# Side-chain replacements in a minibinder against a type VI secretion FHA protein

The target is a type VI secretion system FHA domain-containing protein from the Telluria group.

Target sequence: MLETSTEHHTAEALMAAFQRGAGVQPNWQLTPEFMEMLGKLVGTSISGAHSLLLNRAELKRNIHADATVVVVRNNNPLKFLPDSQAAKTQMLRKKMPGFMGPVEALEDAFADLSTHQKCVKAGMEGAVAEALARISPQAIEDKQKRGVLGTALPMARKAALWDSYRASHAALLTATASDFNATLGDAFLSAYERRQDEME

Starting minibinder sequence: SARMQELVRLLMKAAGITRKLSEREMDIFQSIIQYLQEYANEMTFEQFADFVERTLRLNGVEVKLNYEAARKLYDAIRS

Co-folded model of the target and the binder:
Amino acid sequence: MLETSTEHHTAEALMAAFQRGAGVQPNWQLTPEFMEMLGKLVGTSISGAHSLLLNRAELKRNIHADATVVVVRNNNPLKFLPDSQAAKTQMLRKKMPGFMGPVEALEDAFADLSTHQKCVKAGMEGAVAEALARISPQAIEDKQKRGVLGTALPMARKAALWDSYRASHAALLTATASDFNATLGDAFLSAYERRQDEME
Amino acid sequence: SARMQELVRLLMKAAGITRKLSEREMDIFQSIIQYLQEYANEMTFEQFADFVERTLRLNGVEVKLNYEAARKLYDAIRS
Repeated sequence: MLETSTEHHTAEALMAAFQRGAGVQPNWQLTPEFMEMLGKLVGTSISGAHSLLLNRAELKRNIHADATVVVVRNNNPLKFLPDSQAAKTQMLRKKMPGFMGPVEALEDAFADLSTHQKCVKAGMEGAVAEALARISPQAIEDKQKRGVLGTALPMARKAALWDSYRASHAALLTATASDFNATLGDAFLSAYERRQDEME
Repeated sequence: SARMQELVRLLMKAAGITRKLSEREMDIFQSIIQYLQEYANEMTFEQFADFVERTLRLNGVEVKLNYEAARKLYDAIRS
């Protein structure tokens, strides 16, 4: 519902309303300079949240192996619109059917970004754990069970295990440098999604 | 509405989609059209085409935009 006010509002009433919304009383007077600063504050906050959500969408797209990246259905302009100017326009102009309001949009955005940050941390830990597991003492020993030399002489066995480790480490280092997603992306994604599920 | 149905068909042509849209895809297309009905008069065609392509891609619709069809959509929305 669009309402037009036919009443003039005093500066004091407007600042009191701002204080109720912001939760603090600013020490500024209600001036054109203050209103411009407030507009920049709001615009910067929207642009920042939108930029971070684009980064989140790109990371999710890059990690998923399938060709279909389905954005979860939502009515949040910060998630739906492709640039910060479009997002600012939708959030600061008349609310359109099908989109949530600007306060809800920012709250939803920051909740998602907070979850995402924790999930990225879990994904990094999962990727590291997988990388270390691939070159664990047990993994190297399991590869050597196919070799004949590993059971004959203790010192020769240790030398062969060391050579196998060096080869496995070099291969893993090269693979991760060449294509992290192909090498460790599944481990990252599994840990990422597991943390996301725990937080629901 | 008949107007929304017409504009959705034009957007489908611009996106190169000949199959039936899923319910999710229909919601995305209608939301794009609603936004453009409000704001297309403030856009050049180049801005319009870029917006359409990026919004579709962001929402999971892979496209290579058909610019001839996009021009028809642009003209129709602004008329």

All structures and binding outcomes here are computed predictions, not laboratory measurements.

## E42Y and L58K

The starting design is the first baseline. Its Glu42, in a loop, forms a salt bridge with target Arg93, while Leu58, in helix 3, rests against target Leu54 and Pro82. With E42Y and L58K, the mutant is expected to be a much weaker binder.

Its position on the target is too uncertain to assign contacts. Removing the acidic partner of a salt bridge could hurt, as could putting a charge on a nonpolar patch, and this pair cannot separate the two.

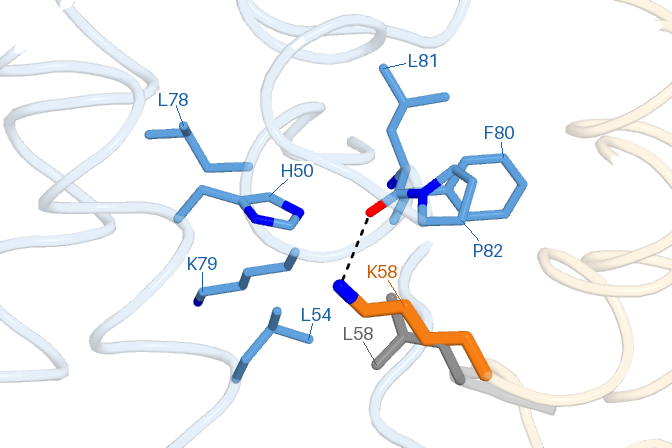
L58K, with the old side chain in gray, the new one in orange, and target residues including Leu54 and Pro82 in blue. The close-ups each come from a single predicted structure, whose polar contacts are dashed; the discussion ignores those that don't recur across predictions.

## I32L

Binder Ile32, in helix 2, touches target Phe80. The I32L mutant is expected to be a stronger binder and becomes the baseline.

Leucine meets the same ring. Elsewhere, binder Phe51 trades target Leu81 for Ala86, and binder Arg54 loses a hydrogen bond to the backbone of target Pro82. Moving the side-chain branch outward may improve the fit, but the contacts offer no clear explanation.

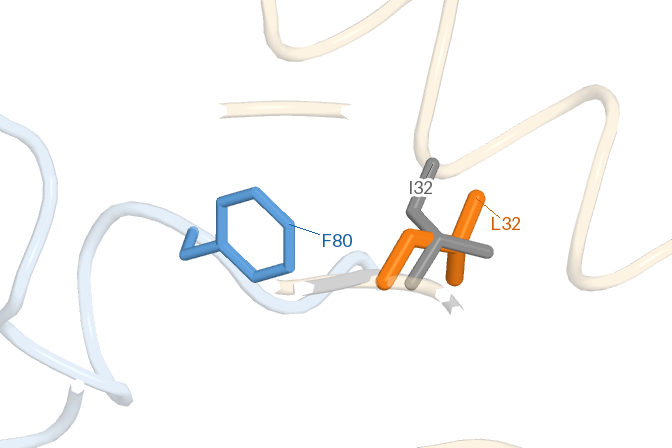
I32L beside target Phe80.

## D27N and Q34M

In binder helix 2, Asp27 has no consistent partner on the target, and Gln34 only grazes target Met96, Pro97 and Gly98. Together, D27N and Q34M are expected to give a stronger binder, and both are carried forward.

Asn27 hydrogen-bonds to target Asn75 and the backbone of Val72, Met34 lies against target Pro97, and binder Glu23 picks up target Val71. An amide can donate hydrogen bonds where aspartate cannot, and methionine suits proline's nonpolar ring, so either replacement could be responsible.

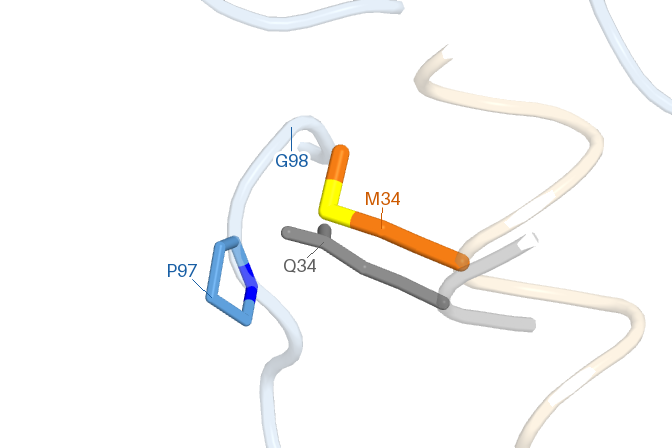
Q34M with target Pro97 and Gly98.

## L58I

Binder Leu58 now contacts target Leu54, Leu81 and Pro82. After L58I, predicted binding is about the same, so the baseline keeps leucine.

Ile58 retains only target Leu54. A hydrophobic side chain here may matter more than its exact reach.

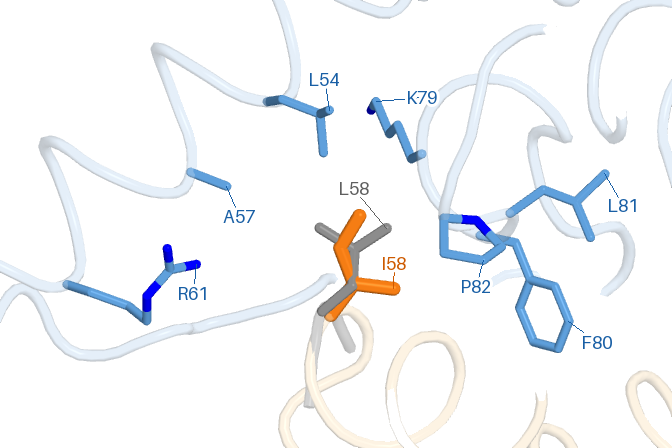
L58I near target Leu54, Leu81 and Pro82.

## L32A and L58E

L32A shortens the binder leucine beside target Phe80, and L58E puts an acid in place of the one facing target Leu54, Leu81 and Pro82. The result is expected to be a far weaker binder, and neither replacement is kept.

Ala32 still reaches Phe80, but Glu58 merely brushes target Leu54, Ala57 and Arg61. Binder Phe51 switches from target Ala86 back to Leu81. Alanine probably buries less of the ring, and a carboxylate is costly to strip of water, though the share of each is unknown.

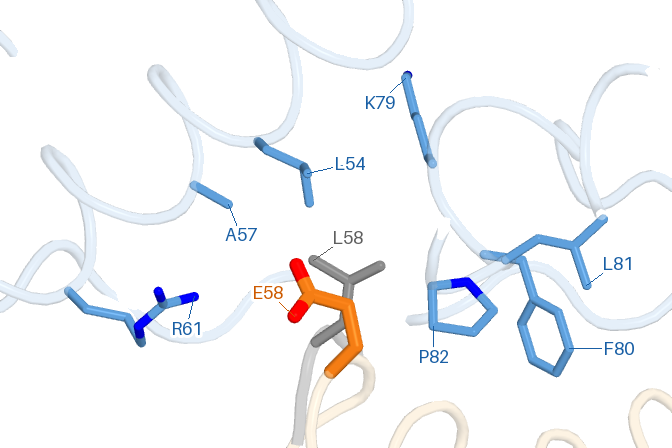
L58E with target Leu54, Ala57, Arg61 and Pro82.

## I28H

Ile28, in binder helix 2, is another neighbor of target Phe80. The prediction for I28H is a much weaker binder, leaving the baseline unchanged.

His28 touches target Val72 as well as Phe80. However, binder Asn27 loses its hydrogen bonds to target Val72 and Asn75, and binder Glu23 leaves target Val71. The polar ring seems to unsettle the fit along this target loop, so a residue can gain a contact while the design loses ground.

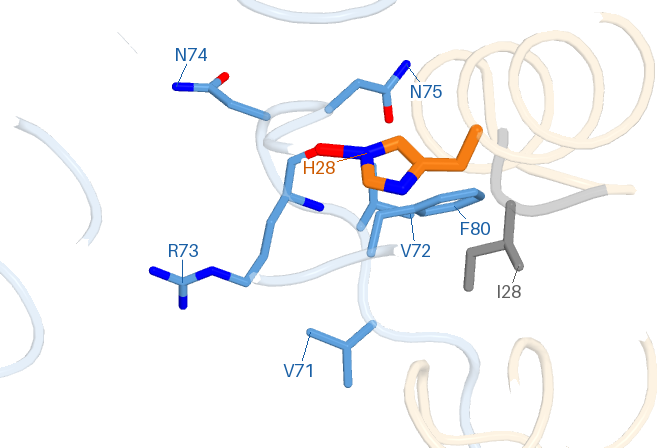
I28H among target Val72, Asn75 and Phe80.

## N59E

Binder Asn59, in helix 3, lies against target Phe80 and hydrogen-bonds to its backbone. With N59E, the design is expected to be a far weaker binder, and asparagine stays.

No reliable arrangement of the complex emerges. Glutamate is longer, charged and unable to donate a side-chain hydrogen bond, so it plausibly cannot reproduce the backbone interaction.

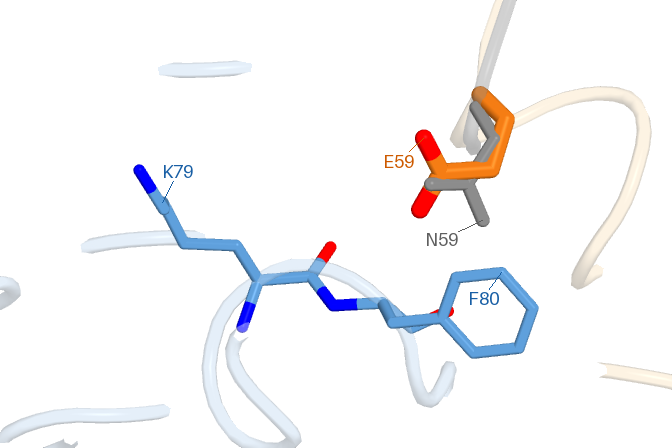
N59E laid onto the baseline's pose, beside target Lys79 and Phe80.

## R57E

R57E reverses the charge of binder Arg57, a helix 3 residue in glancing contact with target Arg61. The mutant is expected to bind about as strongly as the baseline and is not adopted.

Glu57 finds no lasting partner on the target. The position probably lies too far toward the solvent for opposite charges to pay off.

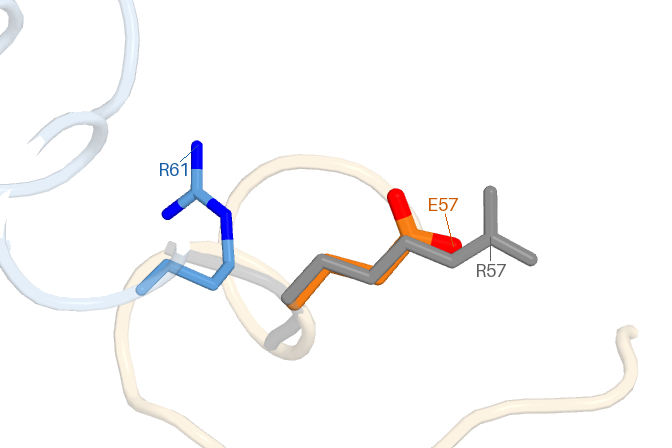
R57E with target Arg61.

## R54Y

Binder Arg54, in helix 3, leans on target Pro82 and forms a salt bridge with target Asp83. R54Y is expected to make a much weaker binder, so arginine remains.

The mutant cannot be placed on the target with confidence. Tyrosine could in principle cover a proline, but it offers Asp83 no positive charge. The missing salt bridge is a likely cause, perhaps along with the ring's rigid bulk.

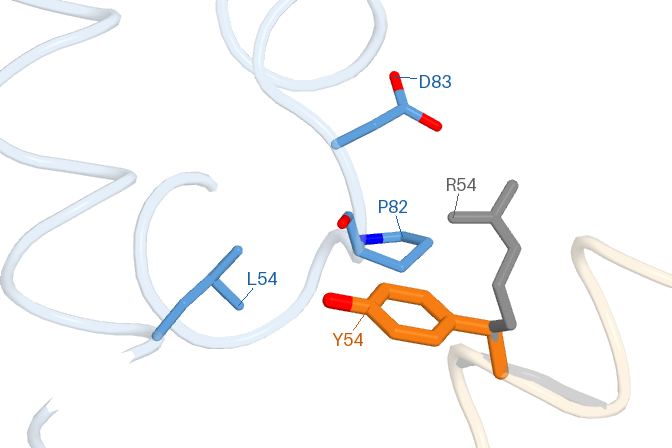
R54Y superimposed on the baseline's pose, with target Leu54, Pro82 and Asp83.

## S31L

In the baseline, Ser31 of binder helix 2 touches target Phe80 and hydrogen-bonds to target Asn75. The S31L mutant is expected to be a stronger binder and takes over as the baseline.

Leu31 nestles among target Asn75, Phe80, Gly98 and Phe99. Binder Arg24 gains a hydrogen bond to the backbone of target Thr68. Binder Asn27 gives up its bonds to target Val72 and Asn75 to contact Val70 and bond to its backbone, while binder Glu23 loses target Val71. Filling a largely nonpolar hollow appears to be worth more than serine's hydrogen bond, although the rearrangement nearby may contribute.

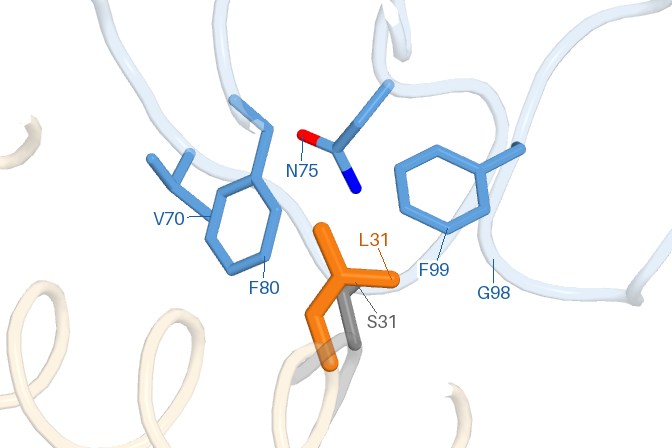
S31L with target Asn75, Phe80, Gly98 and Phe99.

## L31H and Y35Q

Binder Leu31 occupies that hollow, and Tyr35, one helical turn along, touches target Leu81 and Met96. Combining L31H with Y35Q is expected to yield a much weaker binder, and the baseline stands.

The modelled complex is too doubtful to interpret. Both replacements bring more polar groups to a mostly hydrophobic surface, which probably explains the loss without singling out either.

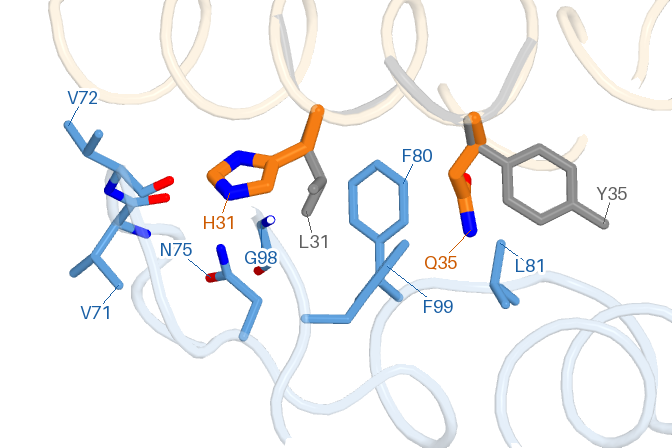
L31H and Y35Q laid onto the baseline's pose, near target Asn75, Phe80, Leu81 and Phe99.

## R54Y and T55F

This mutant pairs R54Y, at the binder arginine contacting target Pro82 and Asp83, with T55F, at the adjacent threonine touching target Phe80 and Pro82. It is expected to be a far weaker binder and is set aside.

Again, no dependable binding geometry is found. R54Y alone is very damaging on the previous baseline, so all that follows about T55F is that it provides no rescue.

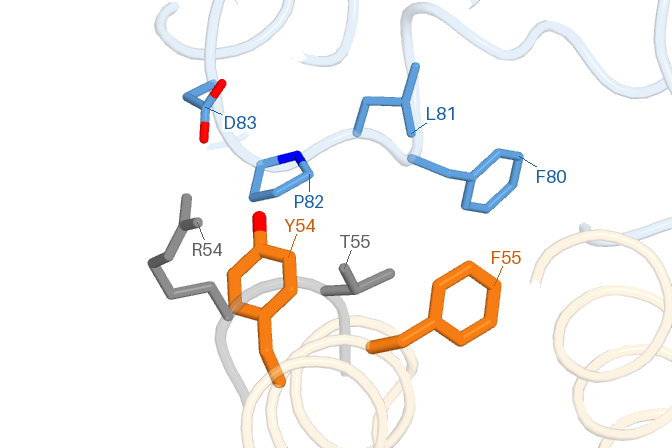
R54Y and T55F with target Phe80, Leu81, Pro82 and Asp83.

## Y35L and E38W

In binder helix 2, Tyr35 meets target Leu81 and Met96, while Glu38 only skims Met96. Y35L with E38W is expected to give a weaker binder, so neither is carried forward.

Leu35 contacts target Phe80, Leu81, Met96 and Phe99, and binder Trp38 and Met34 both settle against Met96. Yet binder Leu32 loses target Phe80, and binder Phe51 loses target Ala86. The new packing may come at the expense of the central fit, through either replacement or both.

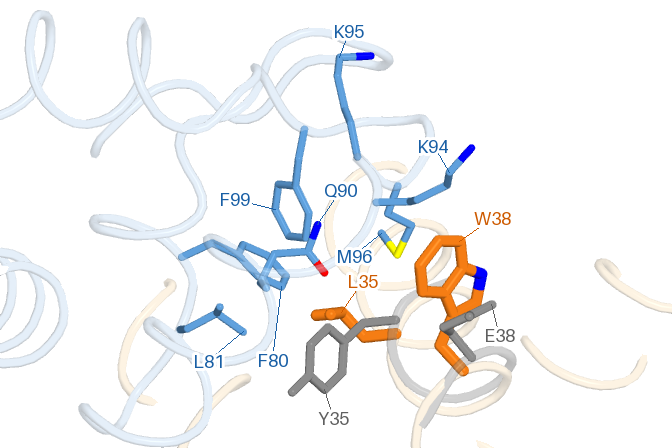
Y35L and E38W near target Phe80, Leu81, Met96 and Phe99.

## R24Q

Arg24, in binder helix 2, hydrogen-bonds to the backbone of target Thr68. R24Q leaves expected binding essentially unchanged, and the baseline retains arginine.

Gln24 keeps that bond, adds one to the backbone of target Val70, and touches Val69 and Val70. The positive charge thus seems dispensable. The contacts do not explain why the extra interactions bring no gain.

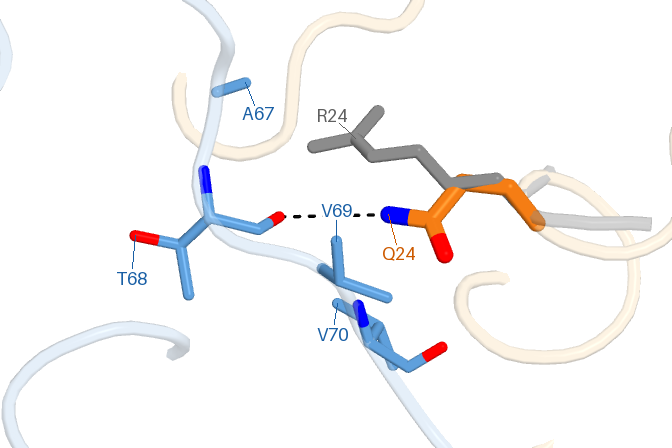
R24Q alongside target Ala67, Thr68, Val69 and Val70.

## T55Y

Binder Thr55 sits in helix 3 against target Phe80 and Pro82. A much weaker binder is expected from T55Y, so threonine is kept.

Tyr55 holds both contacts and binder Leu58 now reaches target Phe80, but binder Ile28 and Leu32 lose that ring. The large side chain probably crowds Phe80 away from helix 2.

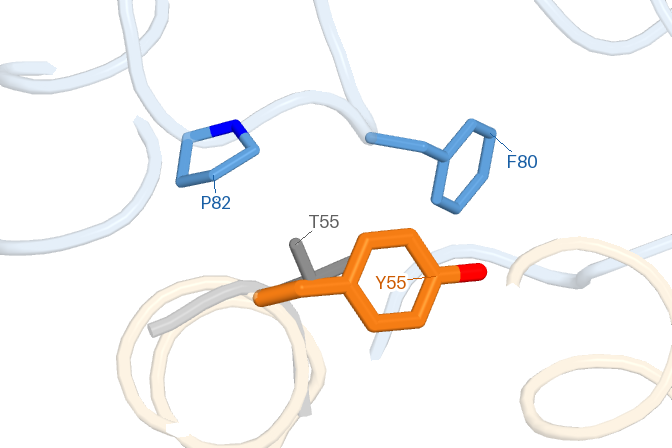
T55Y beside target Phe80 and Pro82.

## Y39M

Tyr39, in binder helix 2, lies against target Thr89 and Arg93. The Y39M mutant is expected to be a comparable binder, and the baseline does not change.

Met39 keeps target Thr89 and exchanges Arg93 for Met96, while binder Tyr35 gains target Gln90. These trades may roughly cancel.

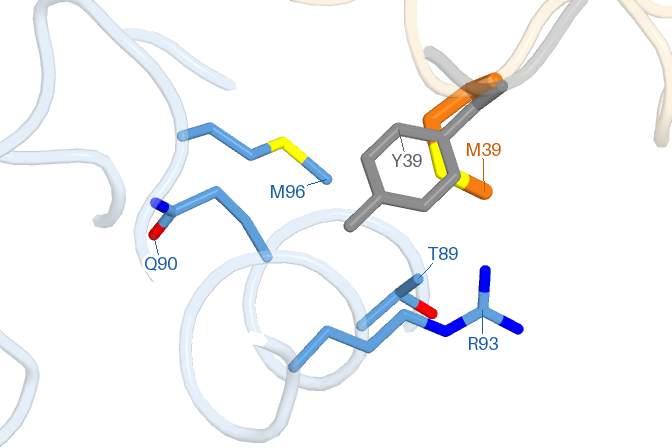
Y39M with target Thr89, Gln90, Arg93 and Met96.

## The design with D27N, S31L, I32L and Q34M

The best design in the series carries these four replacements, all in helix 2, and is expected to be a much stronger binder than the starting design. Its interface is predicted with confidence.

Final sequence: SARMQELVRLLMKAAGITRKLSEREMNIFQLLIMYLQEYANEMTFEQFADFVERTLRLNGVEVKLNYEAARKLYDAIRS

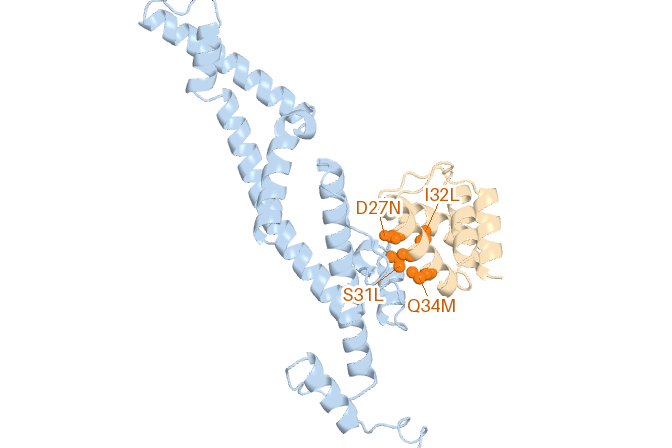
The whole final complex, with the target in pale blue, the binder in pale orange, and the side chains that differ from the start as orange spheres.

## What this target wants from a binder

The predictions favor a snug, mostly nonpolar surface around target Phe80, Leu81 and Pro82. On the binder, that means isoleucine at 28, leucines at 31 and 32, compact threonine at 55, and leucine or isoleucine at 58. Binder Tyr35 and Phe51 extend this surface, though the former is only replaced in pairs and the latter is untested.

They also favor specific polar partners: binder Arg54 for target Asp83, and binder Asn59 for the backbone of target Phe80. Binder Asn27 and Met34 are favored as a pair, and the salt bridge from binder Glu42 to target Arg93 may be worth preserving. Binder positions 24, 39 and 57 tolerate the replacements tried.

The modelled results argue against charged side chains or histidine in the hydrophobic center, an aromatic ring at binder position 54 or 55, an acid at 59, and added bulk that parts helix 2 from target Phe80.